# A minibinder against a Rhodothermus cytochrome c domain

## The starting design

The starting design is a 93-residue minibinder that lays a five-stranded sheet against a cytochrome c domain-containing protein from Rhodothermus. Every structure and binding effect described here comes from computation, not from experiment.

Target sequence: MLLLSLTLAACGGGSSSSTPQPSGSAAQTESGTAAQDPEALAAEIGPVKQVSLGEQIDAALAQQGEQLFNTYCTACHRLDERFIGPALRDVTKRRGPVYIMNVMLNPNGMIQRHPVMKQLVQEYGTMMTDMALSEEQARAILEYLRQVAENQ

Starting binder sequence: QKVVRKKIKNVEVSRLLDEERGLAVLAVRLKNGKVIQLQINKDGEKIYKFNFSSESENFEKIKELLDRLFEAVEADDEEEIEEILEEIEELLQ

The predicted pose of the binder on its target:
């Protein structure tokens, strides 16, 4: 059998409901048990603990992210409609950046331990596969996703 | 191109192949919304995923059909792709 590793991205993201839940971002330093905050939980599970976002989109980084998105993410995602996983155009409005980064970088940990991701796997019935992305690649994809969300 | 996409009679097929990292993904969204997947991780392990229940004999046949489908997509053999997809849908009716 000539099977190289096939990777399916059964990706987490909210159902396509347009109501972004405000991130329960960890409050300033006070919560030692921020396990209920989706961003704090994501930071606990995955390799990314925080993300520095500029006020404006870094267009060069977003261009790199677009190429990577087309290379890896479109196997299971569309921007504007469900395919295998949820539509992604508005994902940065519904989920915090640490969550998004760690879904890309440690999907198995997020599926197993993050309640938002667990619910999405149940809803879509499939699991996102580890694409072996570097943190730099994931950050570029995040910038692209920020860019596509901003124009709405 | 690492990702190839086909749509045949409202069945959508997507394949990701990253030979340098040894990763591959084959995904099929059937007309009824059922999803079947074959993943090969960097260790060469095949992982089959389904978002529905069925008999174990059906899953074994679908796994064989997914292996053939991967080869048909690599060959860009649209007639073979269509035949395999019809066989999968027949099994799942």
């Amino acid at each position: 059998m000539l099977l190289l590793s096939l990777t399916l991205a059964a990706c987490g993201g909210g159902s396509s409901s347009s109501t972004p839940q405000p991130s329960g971002s960890a409050a300033q330093t006070e919560s030692g048990t921020a396990a209920q905050d989706p961003e704090a939980l994501a930071a606990e599970i995955g390799p990314v603990k925080q993300v520095s976002l500029g006020e404006q989109i870094d267009a060069a980084l977003a261009q790199q992210g677009e190429q990577l998105f087309n290379t890896y993410c479109t196997a299971c995602h569309r921007l504007d409609e469900r395919f295998i996983g949820p539509a992604l155009r508005d994902v940065t409005k519904r989920r915090g950046p640490v969550y998004i980064m760690n879904v890309m970088l440690n999907p198995n940990g997020m599926i197993q331990r993050h309640p938002v991701m667990k619910q999405l796997v149940q809803e879509y019935g499939t699991m996102m596969t580890d694409m072996a992305l570097s943190e730099e690649q994931a950050r570029a994809i995040l910038e692209y996703l920020r860019q596509v969300a901003e124009n709405q | 191109q690492k990702v190839v996409r086909k749509k045949i009679k409202n069945v959508e097929v997507s394949r990701l192949l990253d030979e340098e990292r040894g990763l591959a993904v084959l995904a099929v969204r059937l007309k009824n919304g059922k999803v079947i997947q074959l993943q090969i991780n960097k260790d060469g392990e095949k992982i089959y995923k389904f978002n529905f229940s069925s008999e174990s004999e059906n899953f074994e046949k679908i796994k064989e059909l997914l292996d053939r489908l991967f080869e048909a997509v690599e060959a860009d053999d649209e007639e073979e792709i269509e035949e395999i997809l019809e066989e999968i849908e027949e099994l799942l009716q």

On one side, binder Leu16, Asp18, Arg21 and Leu23 gather around the target's helical Tyr72 and its loop residues Met131 and Ala132. On the other, binder Glu12, Ala27, Arg29 and Val35 cover target Phe83 and Ile84. Binder Gln39, Lys49 and Asn51 follow the target loop from Gly125 to Thr129.

Each variant is built on and compared with the reference, the best design up to that point.

## The middle strands and their surroundings

The first variant combines L16Q and R68L. Binder Leu16, on strand 2, rests against target Tyr72 and Met131, while helical Arg68 has no lasting target contact. Predicted binding is reduced, and no reliable pose emerges. A polar amide probably suits this aromatic and methionine surface poorly, though R68L may contribute.

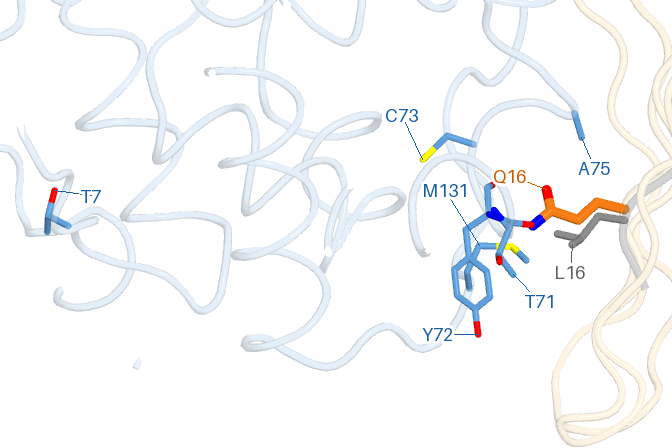
L16Q near target Tyr72 and Met131, with the old side chain gray, the new one orange and target residues blue. Dashes in these pictures mark polar contacts in a single prediction; the text follows the consensus of the predictions, so the two can differ.

L16E and L23Y replace two binder leucines that both lean on target Met131. The variant scores far below the reference, and its placement is uncertain. Burying a carboxylate is costly and a tyrosine could crowd the site, so either may be responsible.

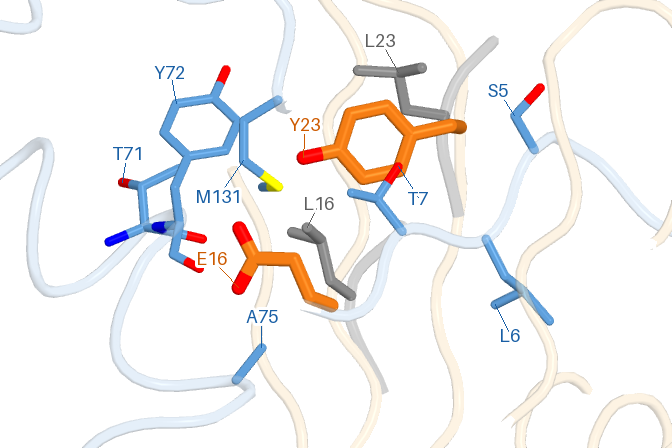
L16E and L23Y, overlaid beside target Tyr72, Ala75 and Met131.

L16I alone swaps the leucine on target Tyr72 and Met131 for its isomer. This is expected to reduce affinity, and the binding mode is unresolved. Isoleucine is just as hydrophobic but branches closer to the backbone, which suggests that shape matters here.

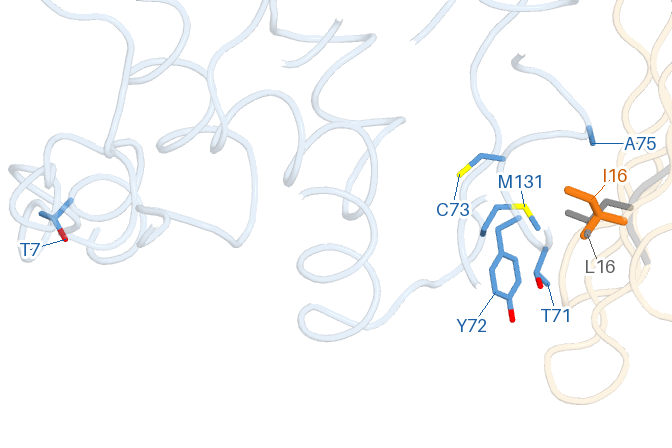
L16I with target Thr71, Tyr72 and Met131.

A27L enlarges the strand 3 alanine that sits against target Ile84, and L38I alters a strand 4 residue with no regular target contact. Predicted binding falls, with no dependable pose. There may be too little room for leucine at position 27, but the pair cannot be separated.

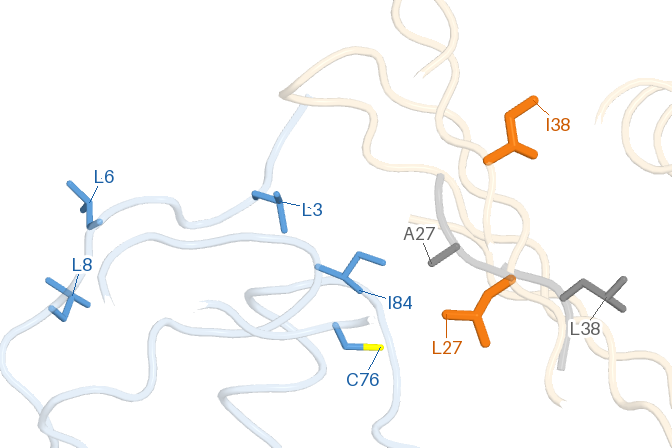
A27L and L38I with target Cys76 and Ile84.

V3F and L16F put aromatic rings in place of binder Val3, which contacts target Ala75, and Leu16, on Tyr72 and Met131. The result scores below the reference and cannot be docked with confidence. One or both rings may be too bulky to let the sheet lie close.

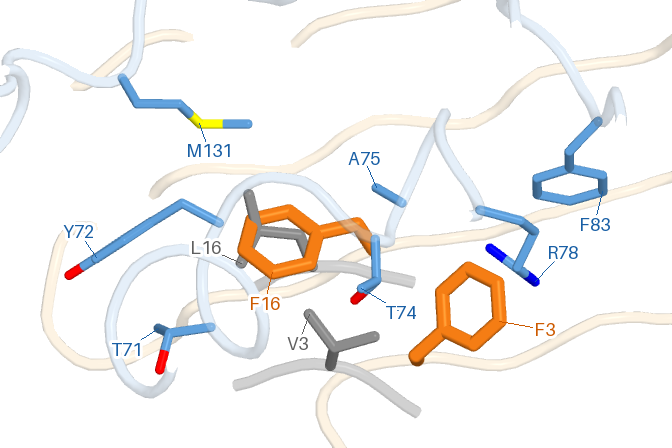
V3F and L16F among target Tyr72, Ala75 and Met131.

On strand 3, L23Y replaces the leucine against target Met131, and A24L its neighbor, which makes no consistent target contact. Modelled affinity drops and the pose is in doubt. Crowding by tyrosine is again plausible, although it comes with a second replacement here too.

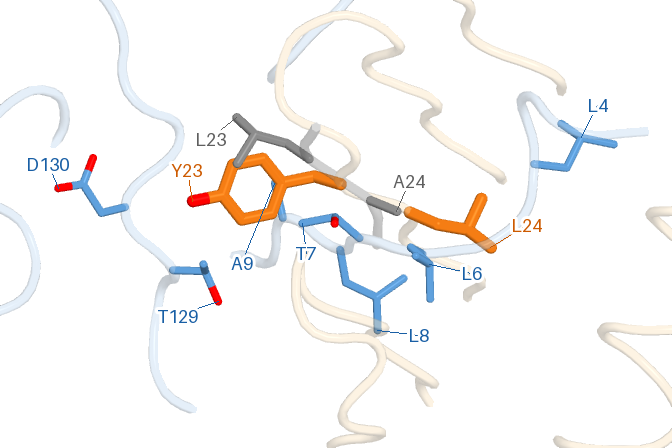
L23Y and A24L near target Thr129 and Asp130.

A27G removes the methyl group that meets target Ile84, while F70Y adds a hydroxyl to a binder helix residue outside the interface. Predicted binding is reduced, without a trustworthy pose. Glycine could cost both packing and strand stability, and the hydroxyl might disturb the binder's core.

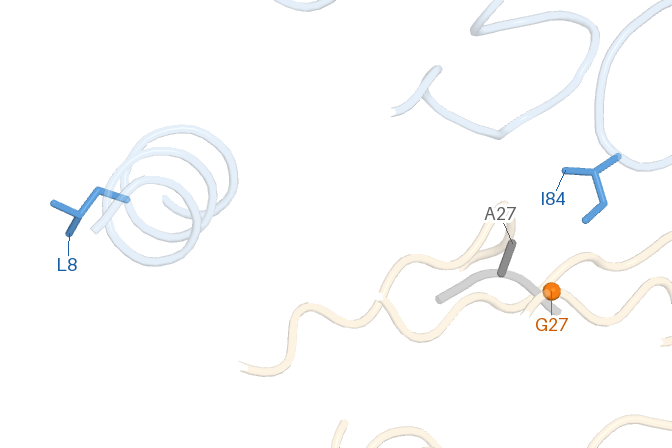
A27G next to target Ile84.

V28E puts a charge on strand 3, where the binder's valine only grazes target Ile84. The expected loss of affinity is large, and no clear pose is found. Such a faint contact hardly explains it. Since side chains alternate along a strand, Val28 probably faces the binder's interior, where glutamate would destabilize the fold.

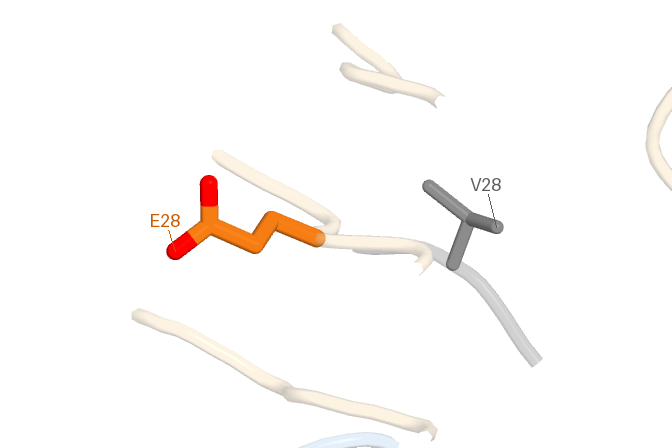
V28E in an overlay, with no target residue close enough to be drawn.

G22L and A24L add bulk at two small strand 3 residues, neither in steady touch with the target. The variant scores below the reference, with an unsettled placement. Contacts offer no explanation, though the glycine may be needed where the chain leaves the preceding loop.

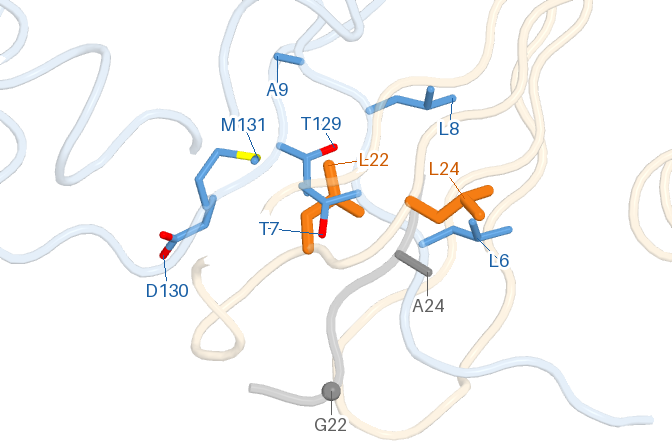
G22L and A24L, overlaid near target Thr129, Asp130 and Met131.

## Around Ala75, Phe83 and Met127

S14G and K49Q alter two hydrogen-bonding residues. Binder Ser14 bonds to the backbone of target Ala75 and lies against Phe83, while Lys49, on strand 5, packs against Met127 and bonds to its backbone. Predicted binding is improved, and both replacements are carried forward.

Gln49 keeps both interactions with Met127, whereas Gly14 only brushes Ala75 and Phe83. The pose shifts, moving binder Val3 from target Ala75 to Thr71 and bringing binder Glu12 near the like-charged target Glu81. Losing the serine side chain may let the sheet settle differently, but neither replacement is tested alone.

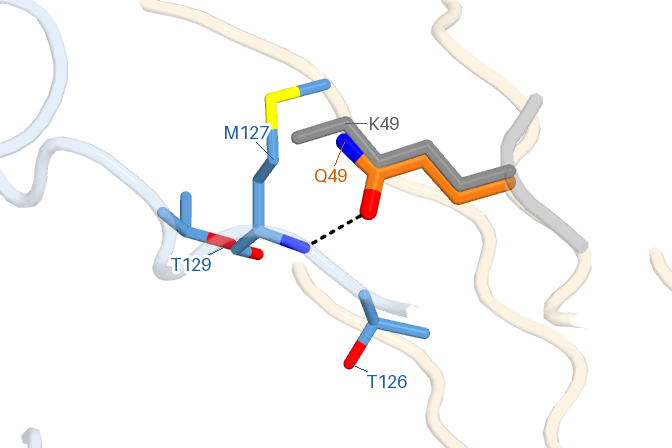
K49Q beside target Thr126, Met127 and Thr129.

E12K reverses the charge of binder Glu12, which lies on target Phe83 near Glu81, and A27S adds a hydroxyl to the alanine on Ile84. The variant scores far below the reference and yields no credible pose. Lysine might be expected to suit Glu81, but target Arg78 and Arg82 may repel it. Serine also makes a nonpolar contact more polar.

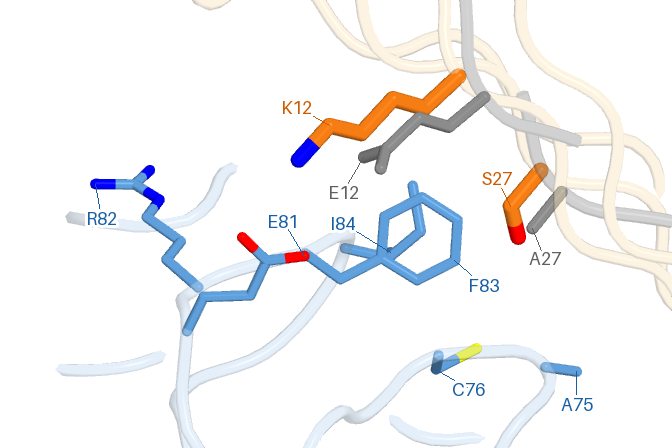
E12K and A27S with target Glu81, Arg82, Phe83 and Ile84.

V3N replaces the strand 1 valine now against target Thr71. It comes with Q37L, at a strand 4 glutamine that lightly touches target Cys76, Ile84, Met127 and Thr129. The pair is expected to enhance affinity greatly and becomes the reference.

Asn3 has no stable contact in this model, and Leu37 only skims Cys76 and Thr129, but binder Glu12 gains a salt bridge to target Arg78. That bridge may help, as may a hydrocarbon side chain in largely nonpolar surroundings. The direct contacts alone do not account for so large a gain.

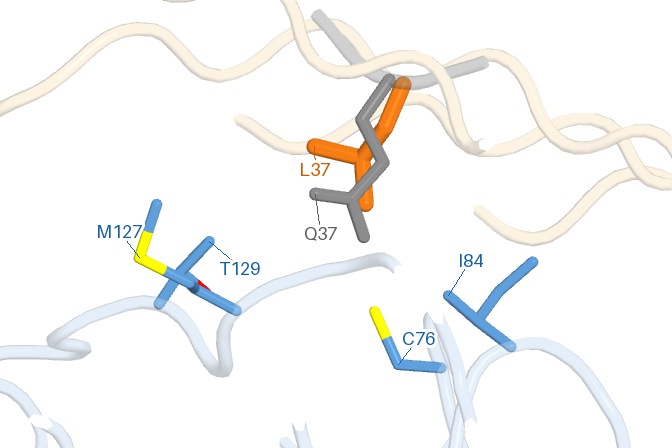
Q37L among target Cys76, Ile84, Met127 and Thr129.

## The Tyr72 and Arg78 flanks

R21K changes a binder loop arginine that packs against target Tyr72 and Ala132, and hydrogen-bonds to Tyr72 and the backbone of Met131 and Ala132. It scores above the reference and is kept. Lysine retains those hydrogen bonds and the Ala132 contact while giving up the packing on Tyr72. Its smaller charged tip may fit the backbone carbonyls more easily.

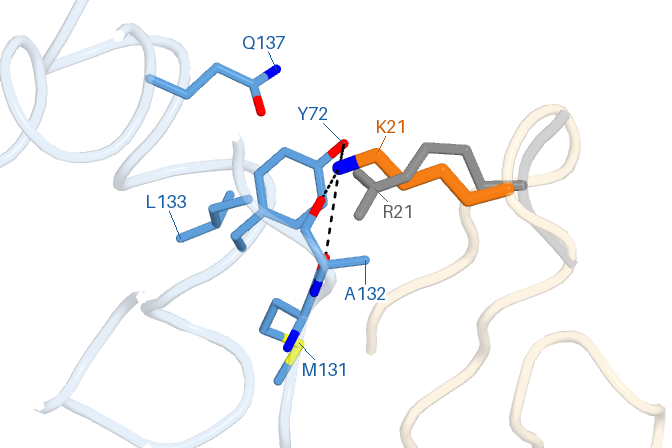
R21K with target Tyr72, Met131 and Ala132.

E12R replaces the glutamate bridged to target Arg78, and G14D the glycine that just reaches target Thr74, Ala75 and Phe83. Predicted binding is sharply reduced, and the pose is unreliable. Arginine would probably turn attraction to Arg78 into repulsion, while aspartate would bring a charge into a tight space.

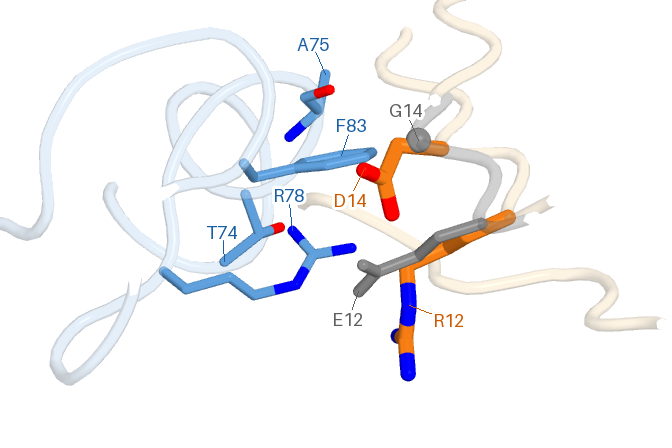
E12R and G14D, overlaid with target Ala75, Arg78 and Phe83.

## Across the sheet face

R15F replaces a strand 2 arginine in marginal contact with target Ala75, and V35T a strand 4 valine against Ile84. Modelled affinity rises, so both enter the reference. Phe15 remains marginal, and Thr35, close to valine in shape, still packs on Ile84. Elsewhere, binder Gln1 gains a hydrogen bond to target Tyr72, and binder Val25 loses contact with Ala75. The benefit may be indirect, as the replaced positions gain no contacts.

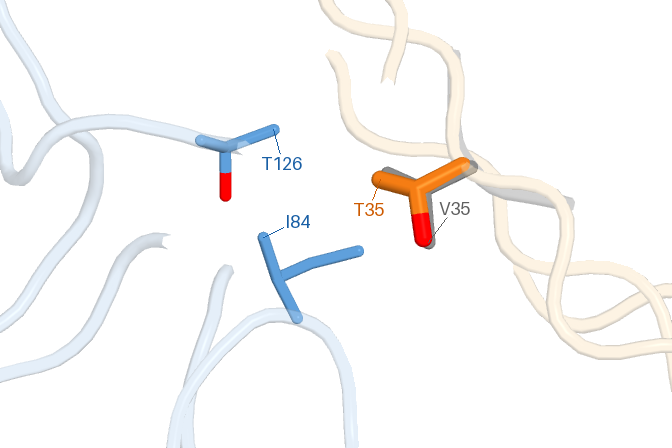
V35T in an overlay with target Ile84 and Thr126.

N3P and L23K come next. In the current reference, binder Asn3 hydrogen-bonds to target Thr74 and the backbone of Asn70 and Thr71, and Leu23 rests on Met131. This combination is expected to reduce affinity.

Pro3 holds no lasting contact. Lys23 still lies against Met131 and bonds to the backbone of target Asp130, but binder Lys21 loses its bonds to the Met131 and Ala132 backbone. Proline cannot donate hydrogen bonds, and the neighboring lysines may compete for one loop.

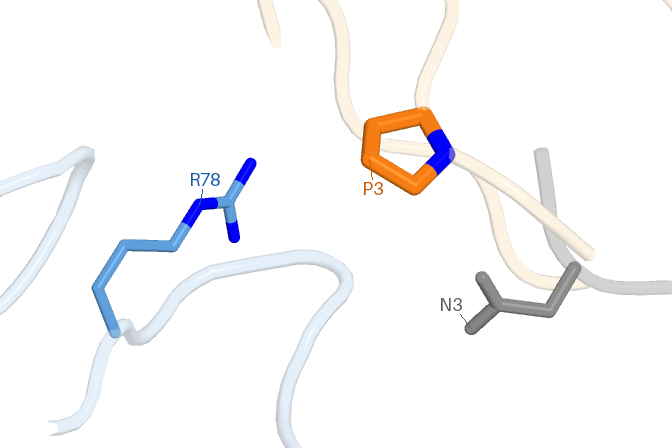
N3P in an overlay with target Arg78.

L23I and V25T alter two strand 3 residues that both contact target Met131 in the reference. Predicted binding is essentially unchanged, and the reference stays. Ile23 keeps Met131, while Thr25 packs on target Ala75. Binder Lys21 gains packing on Tyr72 but loses its bond to the Met131 backbone, and binder Leu37 gains Ile84. These small trades appear to cancel.

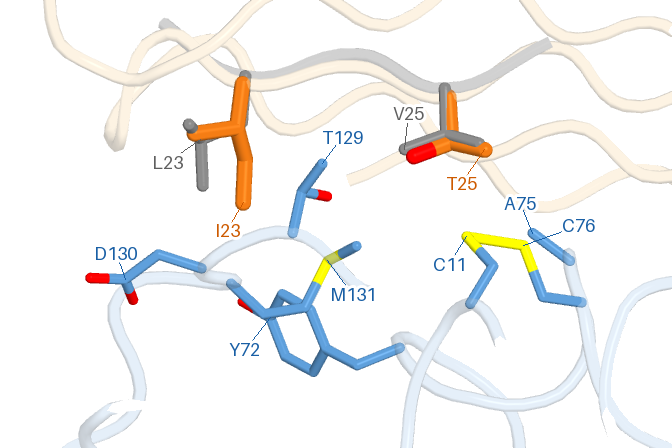
L23I and V25T with target Tyr72, Ala75 and Met131.

E12H replaces the binder glutamate that pairs with target Arg78 and lies on Phe83, while N41I changes a strand 4 residue with no persistent target contact. The variant scores far below the reference, with no well-defined pose. Histidine cannot supply the negative charge, a loss common to all the position 12 replacements, although each comes with a second change.

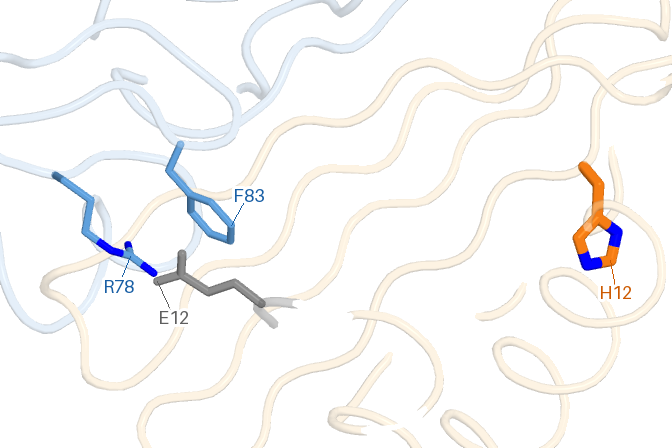
E12H, overlaid with target Arg78 and Phe83.

## What the target favors

The best design carries V3N, S14G, R15F, R21K, V35T, Q37L and K49Q. It scores far above the starting design, and its interface is predicted with confidence.

Final binder sequence: QKNVRKKIKNVEVGFLLDEEKGLAVLAVRLKNGKTILLQINKDGEKIYQFNFSSESENFEKIKELLDRLFEAVEADDEEEIEEILEEIEELLQ

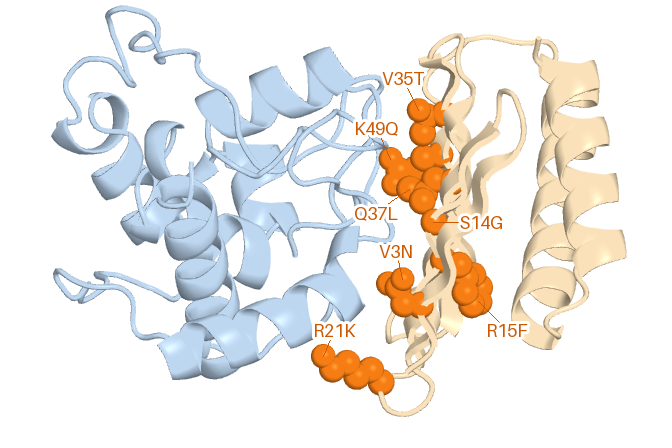
The final complex, with the target pale blue, the binder pale orange and side chains that differ from the start as orange spheres.

The predictions favor a close-fitting, mostly nonpolar center. Binder Leu16 covers target Tyr72 and Met131, and even isoleucine there reduces predicted binding. Positions 23 and 25 suit modest side chains near Met131, with isoleucine and threonine tolerated together. Ala27 and a valine-sized residue at 35 cover Ile84. Gly14 and Leu37 belong to improved pairs, though their individual worth is unknown.

At the rim, the models favor polar partners: binder Glu12 for target Arg78, Lys21 for Tyr72 and the Met131 and Ala132 backbone, and Asn3 for the helix from Asn70 to Thr74. Binder Gln1 and Asp18 also bond to Tyr72, Gln39 to Thr129, and Gln49 to the Met127 backbone.

The predictions argue against a charge at binder position 28 and, with less certainty because the replacements are paired, against losing the acid at 12, aromatic rings at 16 or 23, charges at 14, 16 or 23, proline at 3, and departures from alanine at 27.